The target is a YfaZ family protein from Oceanospirillales, possibly a single domain of it. The binding site centers on a largely hydrophobic face of its β-strands, with loops and a helical segment nearby.

Target sequence: MKLTIAKMARLFAVGALTVSGSLVHAGGSLDLSLSDDNVRLAYDATQLSTGMHLNAAVLHNSSDGDIISGGVHVVDVRNNQSDLYIGVGGNAYAVITDNADGAAIGVGGFFRYSMPFNRDLALAGYAYYAPPVISFSEVENMVDSDIRIQYNLLPTAHLYTGFRYTSIQFENANSRYKLGEGLHLGFKLDF

Starting design, a 63-residue minibinder with two helices: SKFKEIVEAIGELVDKALEIEKEEEEYIEENPDASEEELEELRQKNNAKMIPQMLSVAAKFLQ

Co-folded model of the target and the binder:
Amino acid sequence: MKLTIAKMARLFAVGALTVSGSLVHAGGSLDLSLSDDNVRLAYDATQLSTGMHLNAAVLHNSSDGDIISGGVHVVDVRNNQSDLYIGVGGNAYAVITDNADGAAIGVGGFFRYSMPFNRDLALAGYAYYAPPVISFSEVENMVDSDIRIQYNLLPTAHLYTGFRYTSIQFENANSRYKLGEGLHLGFKLDF
Amino acid sequence: SKFKEIVEAIGELVDKALEIEKEEEEYIEENPDASEEELEELRQKNNAKMIPQMLSVAAKFLQ
Repeated sequence: MKLTIAKMARLFAVGALTVSGSLVHAGGSLDLSLSDDNVRLAYDATQLSTGMHLNAAVLHNSSDGDIISGGVHVVDVRNNQSDLYIGVGGNAYAVITDNADGAAIGVGGFFRYSMPFNRDLALAGYAYYAPPVISFSEVENMVDSDIRIQYNLLPTAHLYTGFRYTSIQFENANSRYKLGEGLHLGFKLDF
Repeated sequence: SKFKEIVEAIGELVDKALEIEKEEEEYIEENPDASEEELEELRQKNNAKMIPQMLSVAAKFLQ
């Protein structure tokens, strides 16, 4: 299928470009999540002077389709002693499924809370909602969320397990289309 | 089972990360006069070795 090849090419091009740029100074992460029926690859780049995060991700569901996303977030950098990181912002989504296609803009954020009793453990997650007024084509609304428990194997290498819920309401459907729902295991590299 | 494949794939990433860390520790022991800048460059180069491995695992599961 030509679309599948195009999706793979876009993922590799985005990954290759972001990886090449980050070797010098940029600060960023590559995040790989695996589950029974979906895989997610995400890149996040930090602009150090502003506390902004730029991100891109692909979620591939083996049966149902794909979501490509990109977004921007602001992180609160003023709390020197907090084990809690919070970012807020927005994501643009391109939805390509066997059922319908469309786009949406979600608003929301992410967090990471490092455990005071064991700094190698953290609770992290994200949640975004795309209301109908900024959902386009066949998409009526969209939810994109994740919660995970993370273990810091190394200062730059993190192992996690979590639960994803990513679903789309299409305009002419009576039930939500779930591209990601369930447990996952993942690896995150900071660089 | 897909679960076994997932655990094995993540395990490969963990093993690679630990191998790189051990090589870095050995370099530091052998080069006690290395500057902080030299060590940071080494850490960044070593850390980047993980990226092809992560993309390889991703490609396996994207099919």

Binder helix 1 lay against target Leu34, Leu153 and Leu185, while helix 2 covered Leu30, Leu32 and Leu189, and both reached Phe187. All structures and binding effects here were computed, and none has been checked by experiment. A script chose the changes, applying each round to the current lead.

Round 1 tried M50Y in helix 2, where the methionine rested on target Phe187 and Leu189. Computed binding went down sharply. The tyrosine kept both partners, but binder Leu18 lost target Leu153. A rigid ring may have fitted less well than a flexible chain and shifted the binder. Met50 stayed.

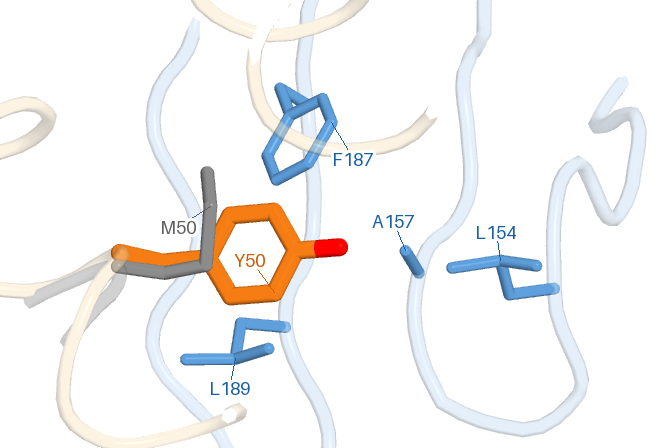
M50Y near target Phe187 and Leu189, with the old side chain in gray, the new one in orange and target residues in blue. Only one of the repeated predictions is pictured each time, with dashes for its possible hydrogen bonds; the text follows the consensus of the predictions, so the two can differ.

Round 2 combined I6F/V7E/E21M/M54Y. Binder Ile6 had touched target Leu34, Ser35 and Leu185, Val7 had grazed Leu185, Glu21 had met Leu154, and Met54 had sat among Leu30, Phe187 and Leu189. Predicted affinity was far lower, and the set was dropped. The complex could not be modeled reliably, so crowding by the two new rings is only a guess.

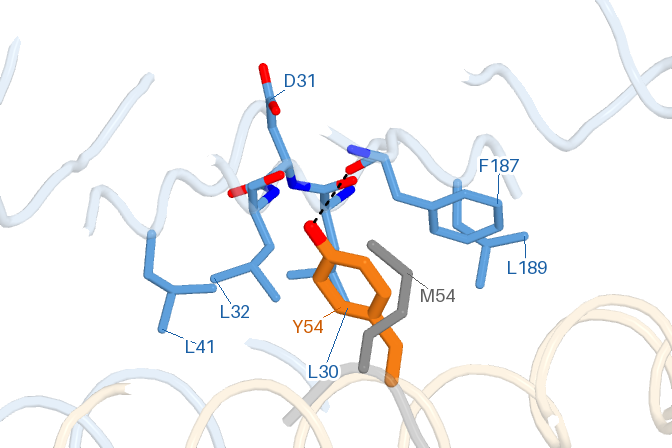
M54Y with target Leu30, Leu32, Phe187 and Leu189.

Round 3 made M54F alone, replacing the methionine that bridged target Leu30, Phe187 and Leu189. The result was a large fall in computed binding. Phenylalanine kept those partners and added Asp31 and Leu32, but binder Ile51 lost target Leu30, and binder Asn47 lost its hydrogen bond to Thr156 while picking up Phe191. The ring probably displaced its neighbors, outweighing its extra reach. Met54 was retained.

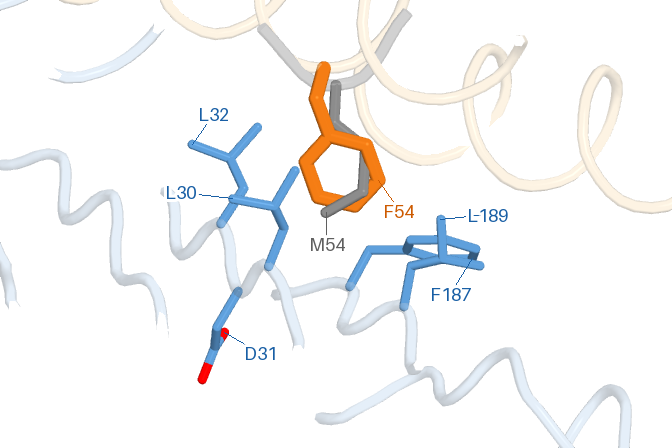
M54F with target Leu30, Asp31, Leu32, Phe187 and Leu189.

Round 4 introduced I10M/E21D/E29R/L62A. Binder Ile10 had contacted target Leu34, Leu185 and Gly186, Glu21 had touched Leu154, and Leu62 had lain on Val39 and His60. Glu29 had no lasting partner. Predicted affinity was higher, and this became the current lead. Met10 extended to target Leu159, Asp21 kept Leu154, and Arg29 stayed clear of the target. Binder Ala62 gave up Val39 but formed a backbone hydrogen bond to His60, and binder Lys2 gained one to the backbone of Asp36. Methionine's longer reach may have helped, though no change was tested separately.

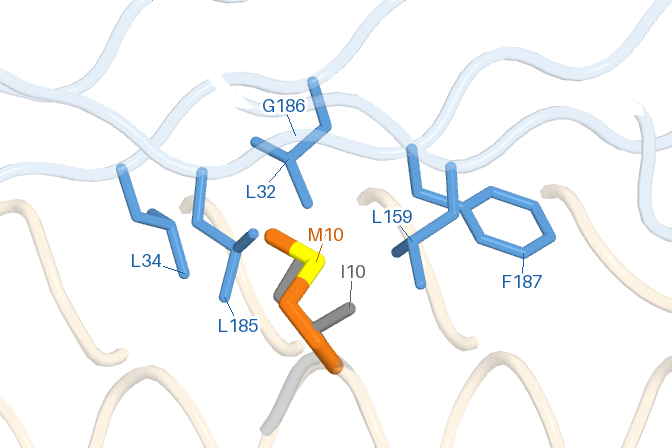
I10M with target Leu34, Leu159, Leu185 and Gly186.

In round 5 the changes were L13F/D21E/A58L/F61L. Binder Leu13, Asp21 and Phe61 had leaned on target Phe187, Leu154 and Leu34, respectively, and Ala58 had skimmed Leu32 and Val39. Computed binding dropped steeply, leaving the lead in place. No trustworthy arrangement emerged, so contacts could not explain the loss.

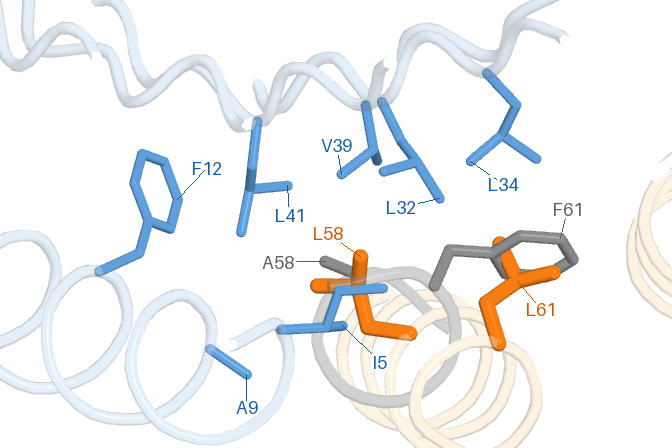
A58L/F61L with target Phe12, Leu32, Leu34, Val39 and Leu41.

Round 6 tested P52Q, at a helix 2 proline that made no consistent contact with the target. Computed binding went up, and the change was carried forward. Gln52 lay against Leu17 and hydrogen-bonded to Ser20, both in the target's helical segment. Binder Gln44 and Asn47 gained target Val24, and binder Ala17 gained Phe187, although Asn47 lost its bond to Thr156. Glutamine offers a polar tip on a nonpolar stem, and it restores the backbone NH that proline lacks. Both direct contact and a more regular helix may therefore have contributed.

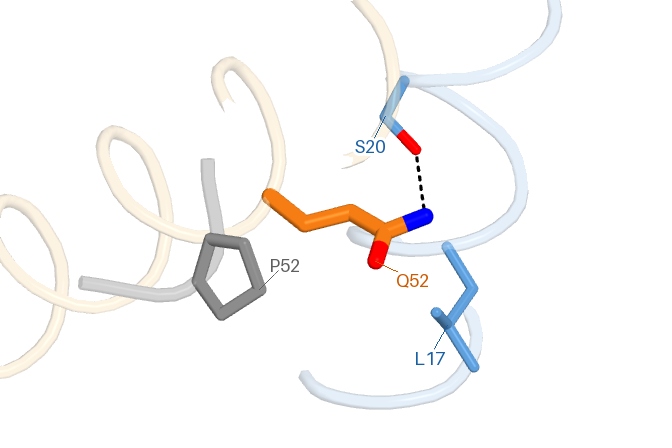
P52Q with target Leu17 and Ser20.

Round 7 applied K4D/M10I/D21E/Q52P. Binder Lys4 had no regular partner, Met10 lay among target Leu34, Leu159, Leu185 and Gly186, Asp21 touched Leu154, and Gln52 engaged Leu17 and Ser20. Predicted affinity came out much lower, and the lead was kept. Binder Ile10 fell short of Leu159, Pro52 engaged nothing, and Gln44 and Asn47 left target Val24. This fitted the picture from rounds 4 and 6, though the loss could not be divided among the changes.

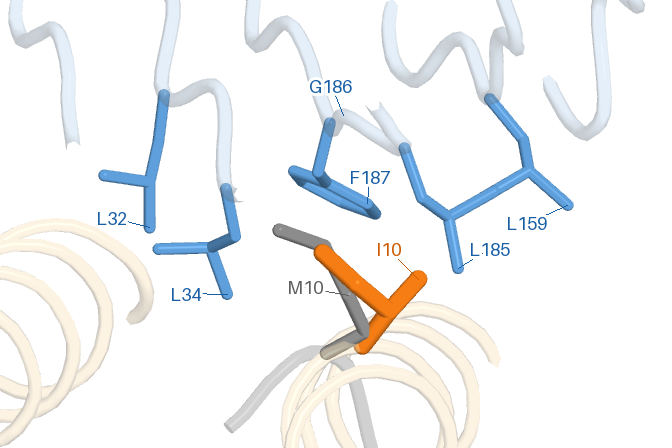
M10I with target Leu34, Leu159, Leu185 and Gly186.

Round 8 brought I6K/A17G/V57E/A62V. Binder Ile6 had covered target Leu34, Ser35 and Leu185, Ala17 had touched Phe187, Val57 had met Leu32, and Ala62 had bonded to His60 through its backbone. Computed binding went down, so none was adopted. Lys6 hydrogen-bonded to the backbone of target Ser35 and Asp36 but left Leu185. Gly17 lost Phe187, Glu57 only brushed Leu32, and Val62 touched His60 without the bond. The new polar contacts apparently did not repay the lost packing, and glycine may also have loosened helix 1.

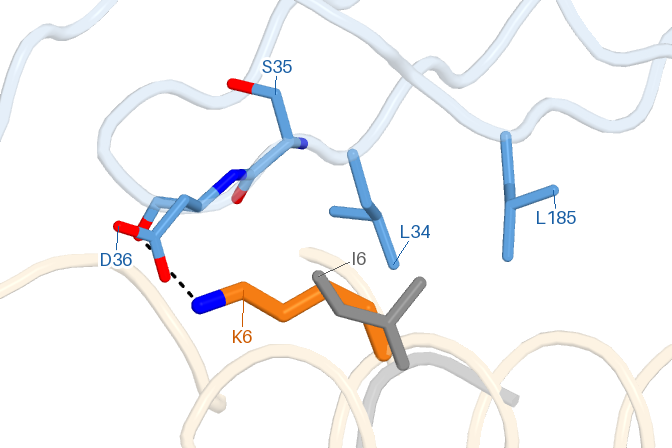
I6K with target Leu34, Ser35, Asp36 and Leu185.

Round 9 examined A59I, where the alanine touched target Phe12. Predicted affinity was essentially unchanged, and Ala59 stayed. Isoleucine met the same residue and nothing else, suggesting room for extra bulk but little use for it.

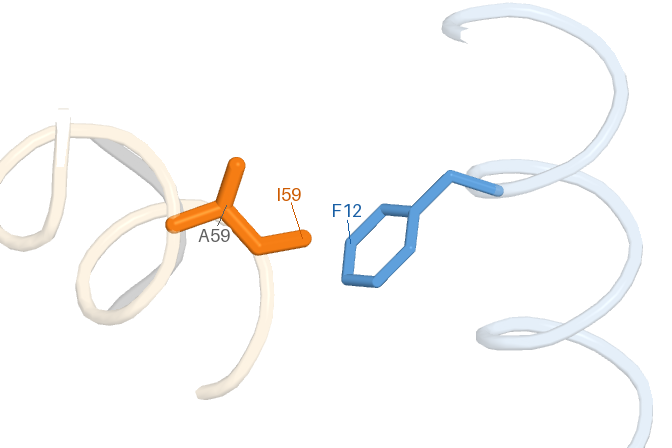
A59I with target Phe12.

Round 10 grouped F3M/L13R/D21N/F61Y. Binder Phe3 had been at the fringe of target Asp36, while Leu13, Asp21 and Phe61 had contacted Phe187, Leu154 and Leu34, respectively. This set gave lower predicted affinity and was discarded. Each replacement kept its partner, and Tyr61 added target Val39, but binder Leu18 lost Leu153. Arginine's charge beside the nonpolar Phe187 was one plausible cost.

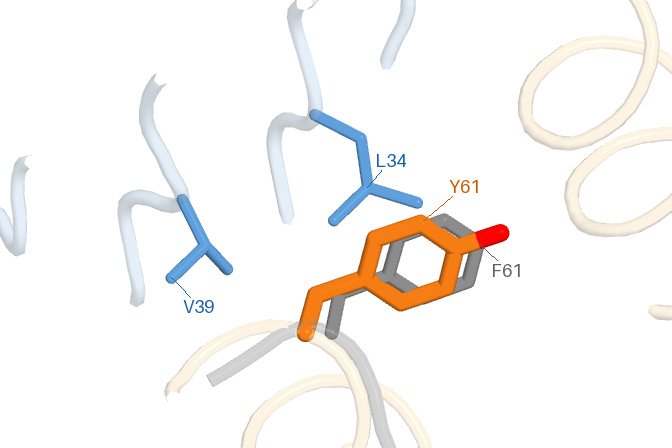
F61Y with target Leu34 and Val39.

Round 11 made K2R/L13I/L55Q/A58S. Binder Lys2 had touched target Asp36, Leu13 had met Phe187, Leu55 had spanned Ala16 and Leu41, and Ala58 had lightly contacted Leu32 and Val39. Computed binding fell a long way, and the lead held. Binder Arg2 formed a backbone hydrogen bond with Asp36, Ile13 kept Phe187, and Ser58 met Leu32, but Gln55 exchanged both its partners for target Ala13. Binder Val14 also lost Leu159, and Ile51 lost Ser20. A polar group at 55 may have weakened a hydrophobic link between the target's helix and strands.

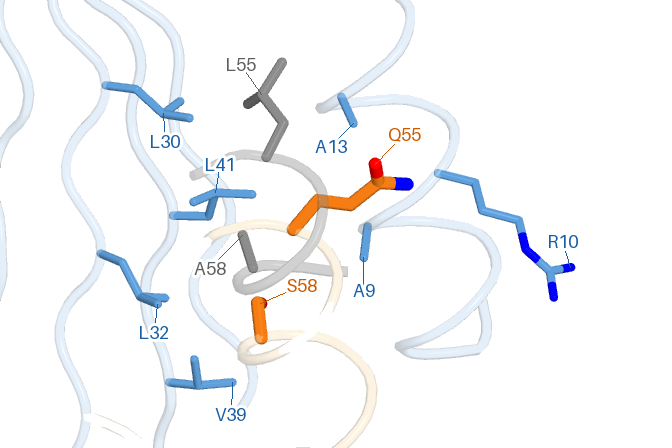
L55Q/A58S with target Ala13, Leu32, Val39 and Leu41.

Round 12 tried V7I/L13K/V14I/D21E. Binder Val7 had grazed target Leu185, Leu13 had rested on Phe187, Val14 had sat between Leu153 and Leu159, and Asp21 had touched Leu154. A large drop in predicted affinity ruled the set out. All four positions kept their partners, though binder Leu18 lost Leu154, so the contacts explained little. Lysine's charge near Phe187 may have been costly.

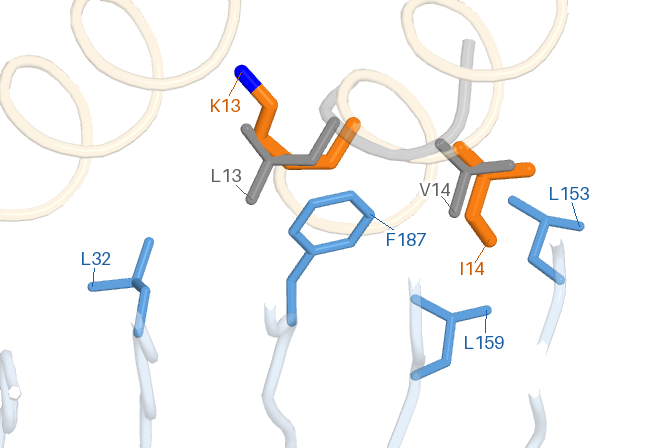
V14I/L13K with target Leu153, Leu159 and Phe187.

Round 13 tested I51L, whose isoleucine contacted target Ser20, Leu23, Leu30 and Phe191. Computed binding stayed about level, and Ile51 remained. Leucine traded Leu23 for Val24 and Leu189, and binder Leu55 gained Leu30. This nonpolar patch seemed to accept either shape.

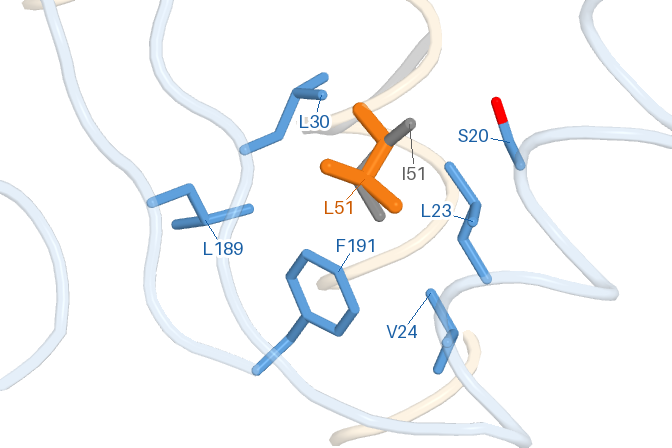
I51L with target Ser20, Leu23, Val24, Leu30, Leu189 and Phe191.

Round 14 combined A9L/A48V/I51L/L55S. Binder Ala9 had skimmed target Leu34, and Ala48 had brushed Ser20 and Val24. Ile51 had touched Ser20, Leu23, Leu30 and Phe191, and Leu55 had joined Ala16 and Leu41. Predicted affinity was lower, so the lead stood. Binder Leu9 and Val48 settled onto target Leu34 and Val24, but Ser55 only grazed Phe12 and Ala16, Leu51 left the target helix, and Gln52 lost its bond to Ser20. Since I51L alone had been neutral, suspicion fell on the others, particularly the small, polar serine.

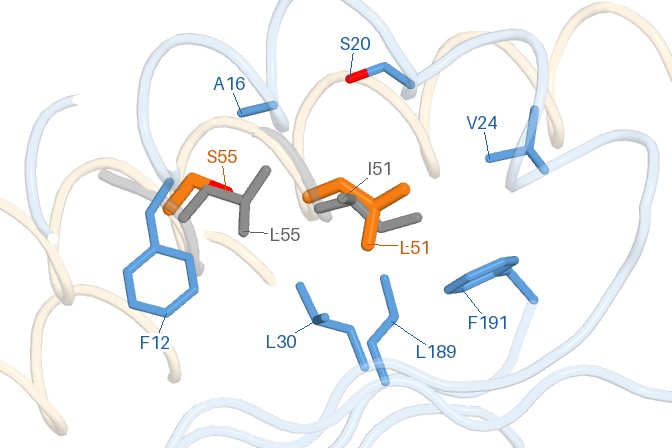
I51L/L55S with target Phe12, Ala16, Leu30, Leu189 and Phe191.

Round 15 applied V14D/A17L/L18R/M54L. Binder Val14 had contacted target Leu153 and Leu159, Ala17 had met Phe187, Leu18 had covered Leu153 and Leu154, and Met54 had bridged Leu30, Phe187 and Leu189. Computed binding went down heavily, and the set was rejected. Binder Asp14 lost Leu159, Arg18 swapped its packing for a hydrogen bond to the Leu153 backbone, and binder Leu17 kept Phe187. Leu54 exchanged target Leu189 for Leu32, and binder Met50 lost Phe187. Placing two charges against a cluster of leucines probably contributed.

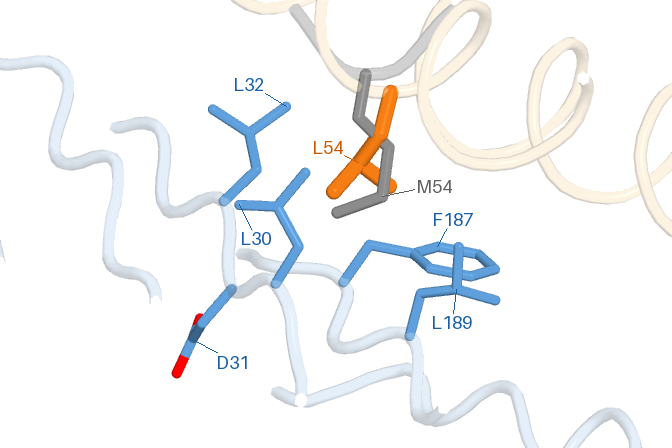
M54L with target Leu30, Leu32, Phe187 and Leu189.

The best design overall came from round 6 and carried I10M/E21D/E29R/P52Q/L62A. Its interface was modeled confidently, with predicted affinity far higher than at the start.

Final sequence: SKFKEIVEAMGELVDKALEIDKEEEEYIRENPDASEEELEELRQKNNAKMIQQMLSVAAKFAQ

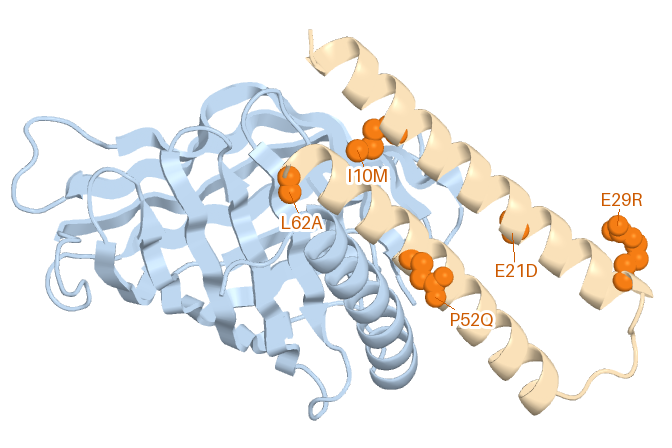
The final complex, with the target in pale blue, the binder in pale orange and side chains that differ from the start as orange spheres.

The predictions favored a continuous, mostly aliphatic face against this target. On binder helix 1, that meant Ile6 and Met10 over target Leu34 and Leu185, Leu13 on Phe187, and Val14 and Leu18 against the cluster of Leu153, Leu154 and Leu159. On helix 2, it meant flexible methionines at 50 and 54 over target Phe187 and Leu189, isoleucine or leucine at 51, Leu55 between target Ala16 and Leu41, and Val57 and Phe61 on Leu32 and Leu34. The favored hydrogen bonds lay at the edges, from binder Gln52 to target Ser20 and from the backbone of binder Ala62 to His60.

The clearest things to avoid, each supported by a single change, were tyrosine at binder position 50, phenylalanine at 54 and proline at 52. Charged or polar residues at 6, 13, 14, 18, 55 and 57 were also disfavored, though only in combinations. Touching more target residues was not enough to raise computed binding, which seemed to depend on each side chain fitting without disturbing its neighbors.